Designing a minibinder against a Rap1a immunity protein domain

The target is the Rap1a immunity protein domain-containing protein from a Sphingomonadales bacterium.

Target sequence: MPVIRRLGWAAGLVLLAVALPAQAMPVSEFLKRWERLGTLGQMAGLDPDGAALTSELRGIVEGFRIDVDAGAKASKPIACPPPKGEAQLASGPLIAYLGGLSPTEQEAELKPALYAYLIKLYPCPAA

Starting binder: SELEKFEKEYLKELEIFKKELEKLKKEAKENGDKKIFLKGYRKDKKIFSEEFGEAPDFVLDFYGDEVYNELN

This is the structural model for those sequences.
């Protein structure tokens, strides 16, 4: 029987069950992984970075829709995207937008950059 | 090996997915309705992801975007 004094208390790991810190991915890291996946062709779909990038984008988009709904309830929607299932988030235009950011902006977090893109893509009528 | 078998199944299903996108493009063009493509594409992507998980979505979206842009 291994003596696992550190794991026996697991006190530090309890925080994993409550609220895991979201590690913010820089735009530059996202673009770097995207570029590497592009070199893999069809096999990119089996690479762990494929799952990682998809999960990152999905989580951000999910948060964006929550924030849109919250804004709409306060009569101040941050954007007006189509209903879920009627919008297409094309990767090509997104990558072009992110790649066009300055090096300083690319070292910033992906989430705010993606929000800015989505807000630009789905403006609300003047309210 | 199990890895090689999995890779072969993935590549086979990916080719089927690509062919389905071309059929959806043709149908969308014939009916003058891009929503036909978007609806079918999302259905096919969901079916694919149920079998292979979400990792392939990156590649599926690449092909979906290419075909959708040909409709414009």
């Amino acid at each position: 029987m291994p003596v696992i004094r550190r794991l026996g208390w697991a006190a530090g790991l309890v925080l994993l069950a409550v609220a895991l810190p979201a590690q913010a991915m820089p735009v530059s890291e996202f673009l770097k992984r995207w570029e590497r996946l592009g070199t893999l062709g069809q096999m990119a779909g089996l690479d762990p970075d494929g799952a990682a990038l998809t999960s990152e984008l999905r989580g951000i988009v999910e948060g964006f829709r929550i924030d849109v709904d919250a804004g709409a309830k306060a009569s101040k929607p941050i954007a007006c995207p189509p209903p879920k299932g009627e919008a297409q988030l094309a990767s090509g235009p997104l990558i072009a937008y992110l790649g066009g950011l300055s090096p300083t902006e690319q070292e910033a977090e992906l989430k705010p950059a993606l929000y800015a893109y989505l807000i630009k893509l789905y403006p609300c009528p003047a309210a | 090996s199990e890895l090689e078998k999995f890779e072969k199944e993935y590549l086979k299903e990916l080719e089927i997915f690509k062919k389905e996108l071309e059929k959806l493009k043709k149908e969308a063009k014939e009916n003058g309705d891009k929503k036909i493509f978007l609806k079918g594409y999302r259905k096919d992507k969901k079916i694919f992801s149920e079998e292979f998980g979400e990792a392939p979505d990156f590649v599926l979206d690449f092909y979906g975007d290419e075909v959708y842009n040909e409709l414009n």

All structures and binding outcomes here are computed predictions, with no experiment behind them.

1. What does P56→A, in helix 3 of the starting binder, do to binding? Prediction: The variant is predicted to bind better. The starting design cannot be placed reliably on the target, whereas A56 forms a backbone-to-backbone hydrogen bond with target G45. Alanine has the amide hydrogen that proline lacks, which may allow this bond. The variant becomes the parent, the best design so far and the base for further swaps.

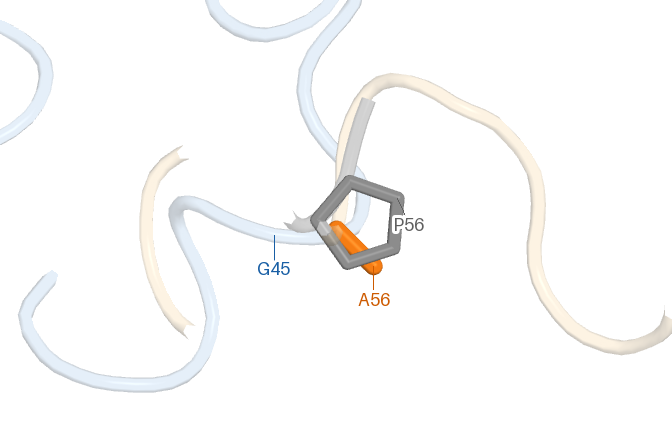
P56→A beside target G45, with the old side chain gray, the new one orange and the target blue. Here and below, any dashes link polar atoms that lie close in one sampled model; only those that persist from model to model count as bonds in the text.

2. How does the neighboring swap A55→S fare? Prediction: A weaker binder is expected. Binder A55 rests against target G50 and A51, but with serine the model finds no dependable binding arrangement, leaving no new contacts to explain the result. The parent keeps alanine.

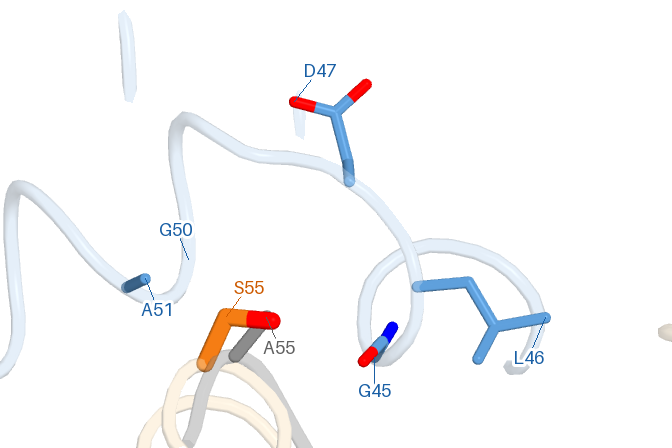
A55→S laid onto the parent's pose, with target G45, L46, D47, G50 and A51.

3. What follows from D57→L in helix 3? Prediction: This variant is expected to be a stronger binder. Binder D57 forms a salt bridge with target R58; leucine instead lies against target T54, while binder F58 gains contact with target G50. Nonpolar packing seems to be worth more here than the charge pair. L57 is carried forward.

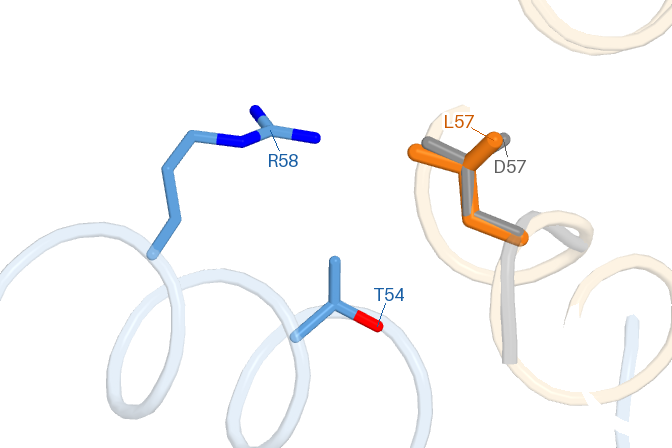
D57→L with target T54 and R58.

4. With L57 in place, what does A55→S do? Prediction: It is predicted to bind better. Alanine touches target L46, G50 and A51. Serine still packs against L46 and G50 and hydrogen-bonds to the target backbone at D47 and A51. Binder R42 also gains a hydrogen bond to target Q88. L57 may seat the helix so that the small hydroxyl can reach its partners, which would explain the contrast with variant 2. S55 joins the parent.

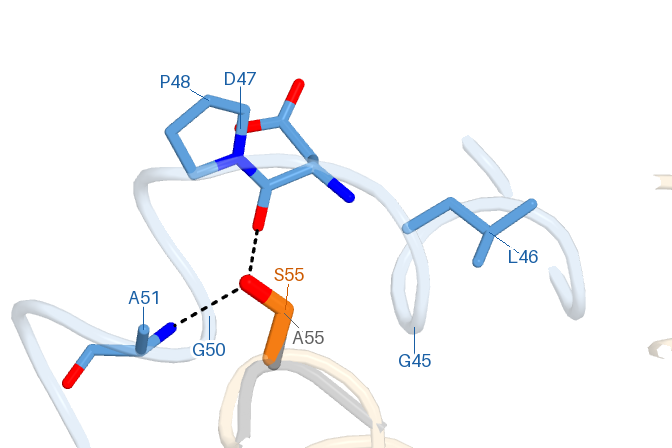
A55→S among target G45, L46, D47, G50 and A51.

5. What is the effect of Y68→P, late in helix 3? Prediction: The variant is predicted to bind far worse. Tyrosine leans on target Q88, while proline makes no lasting contact. The binder shifts: its R42 loses hydrogen bonds to target A87 and Q88, and its S55 loses one to target D47. New contacts, including binder F62 against target W34 and G38, do not compensate. Proline probably distorts the helix as well as removing the ring. Y68 stays.

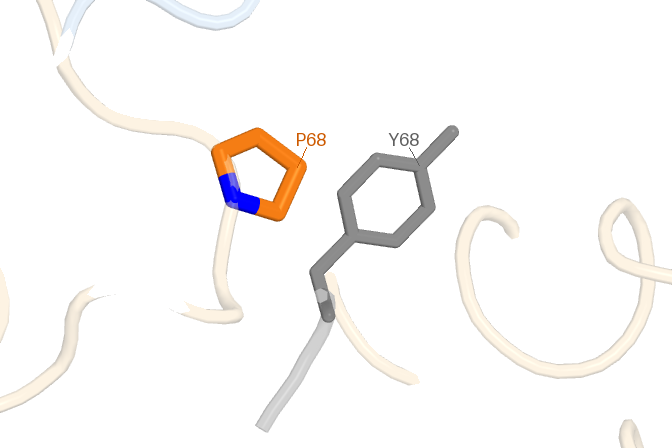
Y68→P with the parent laid onto the variant's pose and no target residue near enough to draw.

6. How does F58→Y, in helix 3, compare with the parent? Prediction: A stronger binder is expected. Both rings pack against target W34, L37 and A44. Tyrosine gives up contact with target G50 but hydrogen-bonds to the backbone of target G38, so its hydroxyl plausibly anchors the ring in this hydrophobic patch. Y58 is adopted.

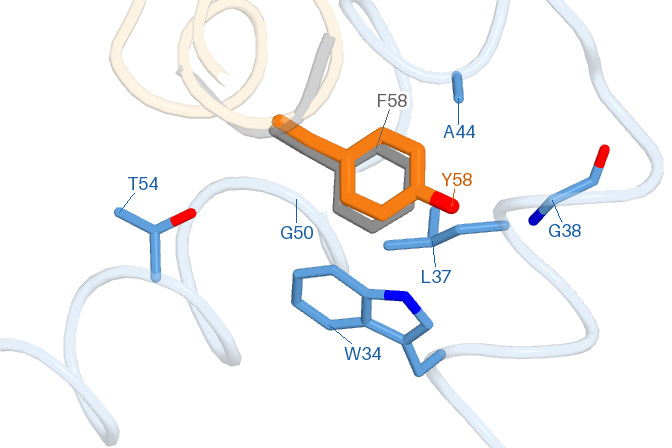
F58→Y with target W34, L37, G38, A44 and G50.

7. What happens with E7→Q, in helix 1? Prediction: It is predicted to bind worse. Either side chain touches target M43, but binder E54 loses its contact with target A51. The contacts at position 7 itself do not explain the decline. The parent is unchanged.

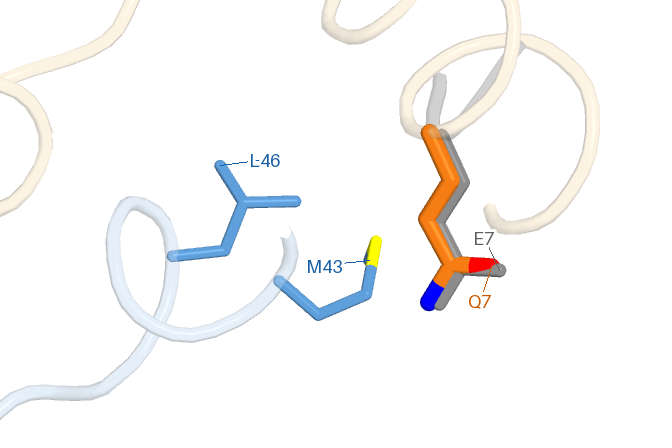
E7→Q beside target M43 and L46.

8. What does D61→N do in helix 3? Prediction: The variant is predicted to bind about as well as the parent. Neither residue touches the target consistently, which may be why removing the charge matters so little. The swap is not kept.

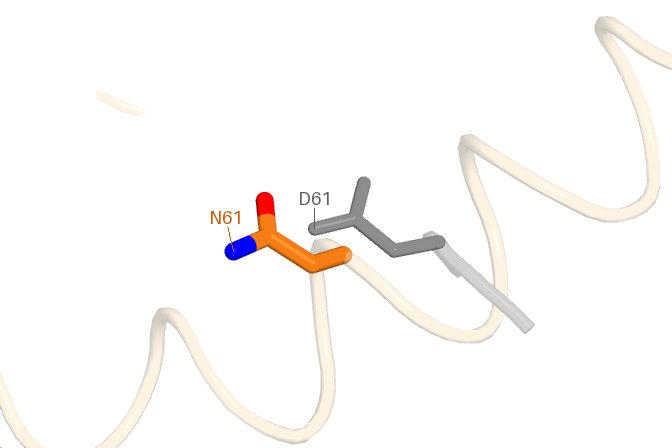
D61→N, with no target residue close enough to show.

9. How does Y58→M turn out? Prediction: A much weaker binder is expected. Tyrosine fits against target W34, L37 and A44 and bonds to the G38 backbone; with methionine, the binder has no convincing placement. A flexible chain apparently cannot replace the flat ring that tyrosine and phenylalanine share. Y58 remains.

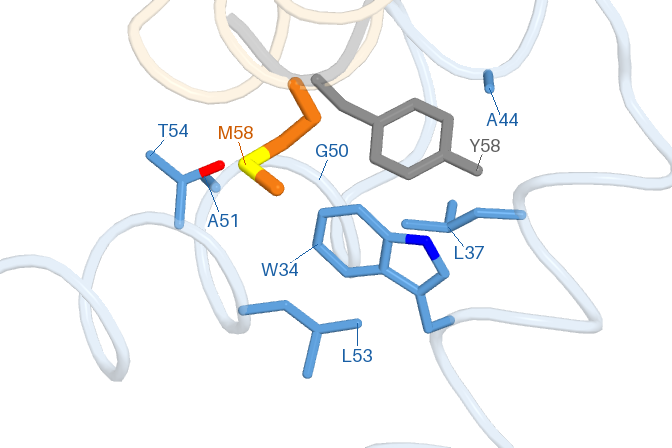
Y58→M laid onto the parent's pose, near target W34, L37, A44 and G50.

10. What comes of combining S55→A/L57→D/Y58→F/F62→K in helix 3? Prediction: The combination is predicted to bind far worse. The binder docks differently, without the hydrogen bonds that its S55 and Y58 made to the target backbone. Binder A55 now meets target L57, R58 and V61; binder D57 and F58 move to the region around target L89; and binder K62 takes over target W34 and L37. Undoing three helpful swaps is a likely cause, though no single one can be blamed. All four are discarded.

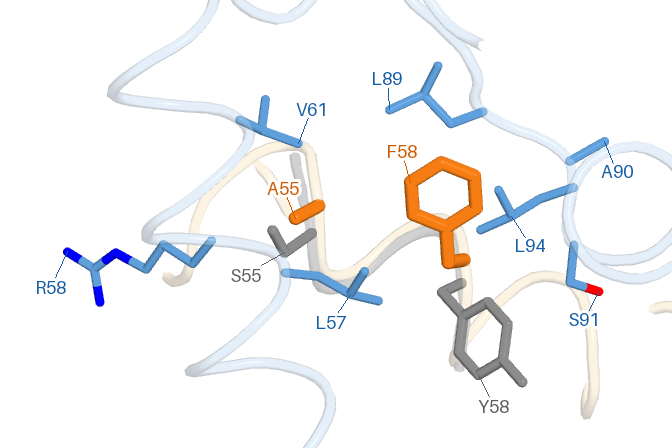
Y58→F and S55→A, with the parent laid onto the variant's pose, near target L57, R58, V61, L89, A90 and L94.

11. What does E7→I do to binding? Prediction: This is expected to be a far weaker binder. Isoleucine still touches target M43, but the binder shifts. Its S55 no longer packs against target L46 and G50, and its R42 loses the hydrogen bond to target Q88. The branched side chain may alter how helix 1 sits, with effects across the interface. E7 is retained.

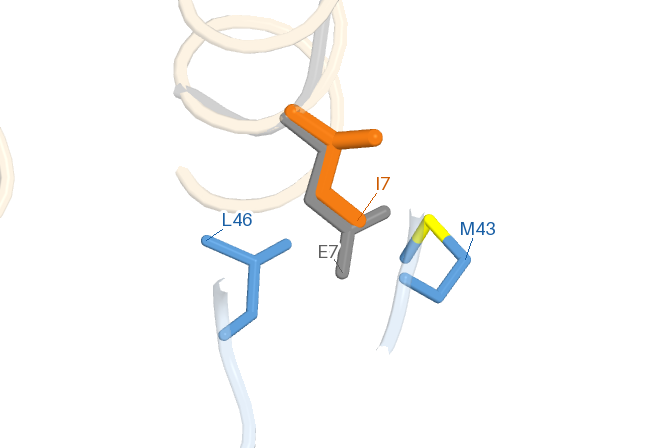
E7→I near target M43 and L46, with the parent laid onto the variant's pose.

12. How does D65→H, in helix 3, fare? Prediction: It is predicted to bind much worse. Aspartate touches target A90 and hydrogen-bonds to both the backbone and side chain of target S91. Histidine keeps the A90 contact but bonds to target Q88 instead, and binder R42 loses its hold on target G85, A87 and Q88. The compact carboxylate appears well matched to S91, and histidine may displace R42. D65 stays.

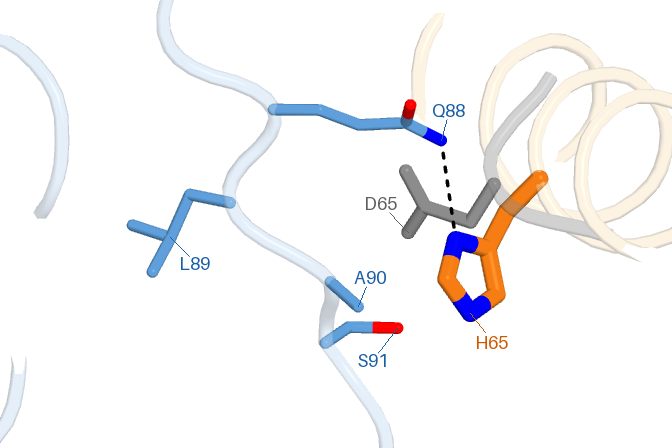
D65→H with target Q88, L89, A90 and S91.

13. What is the result of S55→Y? Prediction: A far weaker binder is expected. Serine tucks against target L46 and G50 and bonds to the nearby backbone, whereas the tyrosine variant cannot be docked with confidence. The ring is probably too large for this space. The parent keeps S55.

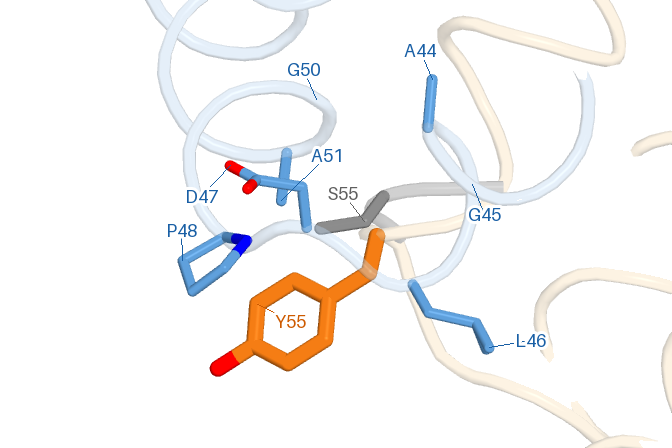
S55→Y with target G45, L46, D47, G50 and A51.

14. What about E7→Y? Prediction: The variant is predicted to bind far worse. Tyrosine preserves the contact with target M43 and adds one with target L46, so the contacts do not account for the outcome. Touching more of the target need not improve a design. The swap is dropped.

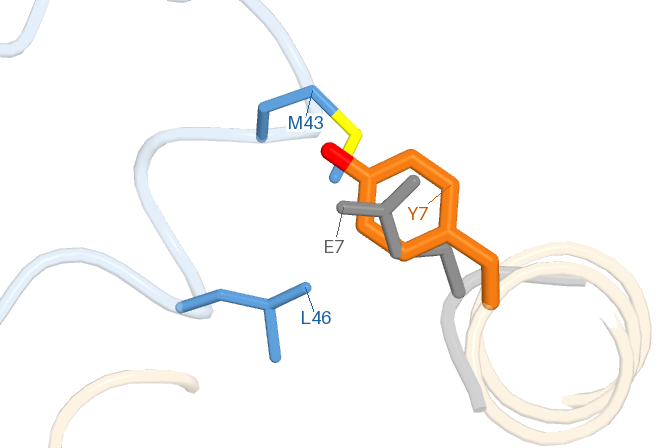
E7→Y beside target M43 and L46.

15. How does S55→Q compare with the parent? Prediction: It is expected to be a weaker binder. Glutamine spreads over target G45, L46, D47, G50 and A51 but lacks serine's hydrogen bonds to the D47 and A51 backbone. Binder E54 also loses contact with target A51. The longer side chain likely carries its polar group past those backbone partners. S55 remains.

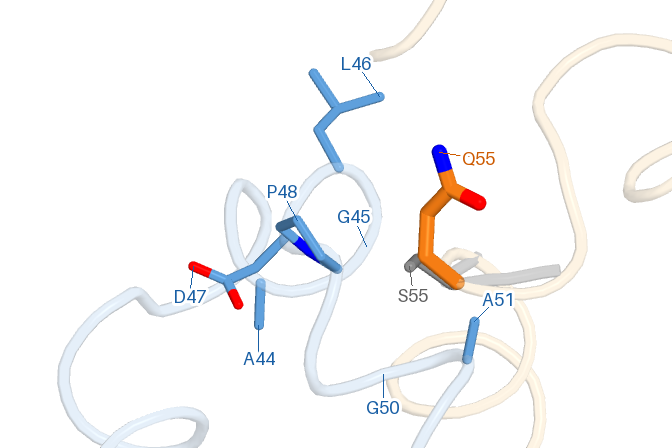
S55→Q among target G45, L46, D47, G50 and A51.

16. What do E7→Q/K18→P/D61→N/F62→K, spread over helices 1 and 3, do together? Prediction: The variant is predicted to bind better. Binder Q7 reaches target L46 as well as M43, and P18 loses the lysine's faint contact with target Q42. Binder N61 just grazes target T54, while position 62 has no stable contact before or after. Binder S55 gains packing against target G45 and A51, as binder V59 loses it against G45. Alone, E7→Q was unfavorable and D61→N neutral, so the gain may come from the other swaps or from the combination. All four are kept.

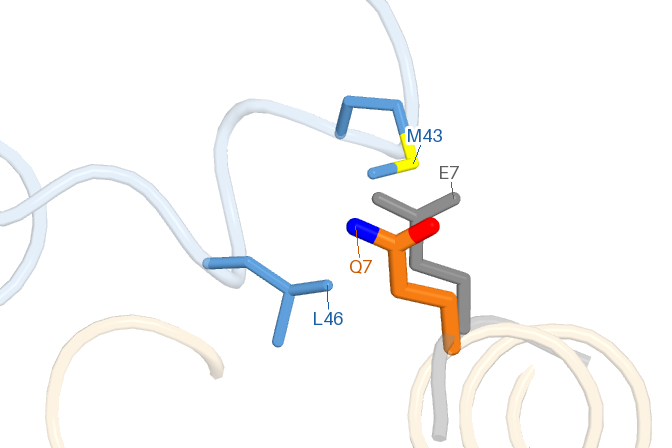
E7→Q with target M43 and L46.

Variant 16 is the best design overall. Its interface is modelled with confidence, and it is predicted to bind far better than the starting design.

Final binder: SELEKFQKEYLKELEIFPKELEKLKKEAKENGDKKIFLKGYRKDKKIFSEEFGESALYVLNKYGDEVYNELN

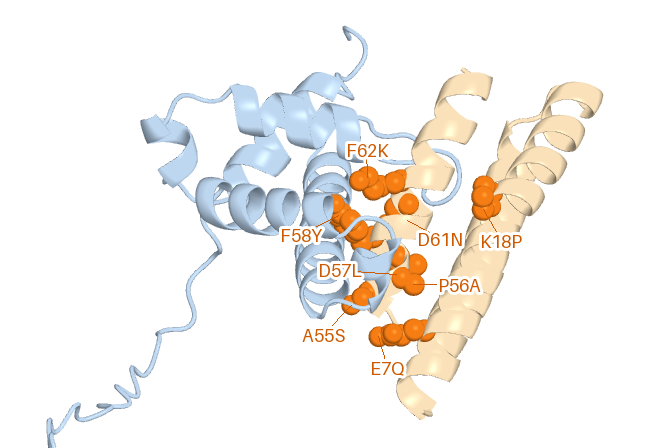
The final complex, with the target pale blue, the binder pale orange and side chains that differ from the start as orange spheres.

The predictions favor an interface built around binder positions 55 to 58. Alanine at 56 permits a backbone hydrogen bond to target G45, and leucine at 57 covers target T54. With that leucine present, a small serine at 55 bonds to the target backbone at D47 and A51. Position 58 calls for an aromatic ring against target W34, L37 and A44, preferably tyrosine, which also bonds to G38.

A second patch pairs binder D65 with target S91, binder Y68 with target Q88, and binder R42 with target G85, A87 and Q88. Helix 1 lies over target Q42, M43 and L46 through binder F6, Q7, Y10, L11 and L14. Of these, only position 7 was varied, and glutamine there is favored only alongside other swaps.

The predictions argue against large side chains at binder position 55, proline at 56 or 68, methionine at 58, histidine at 65, and isoleucine or tyrosine at 7.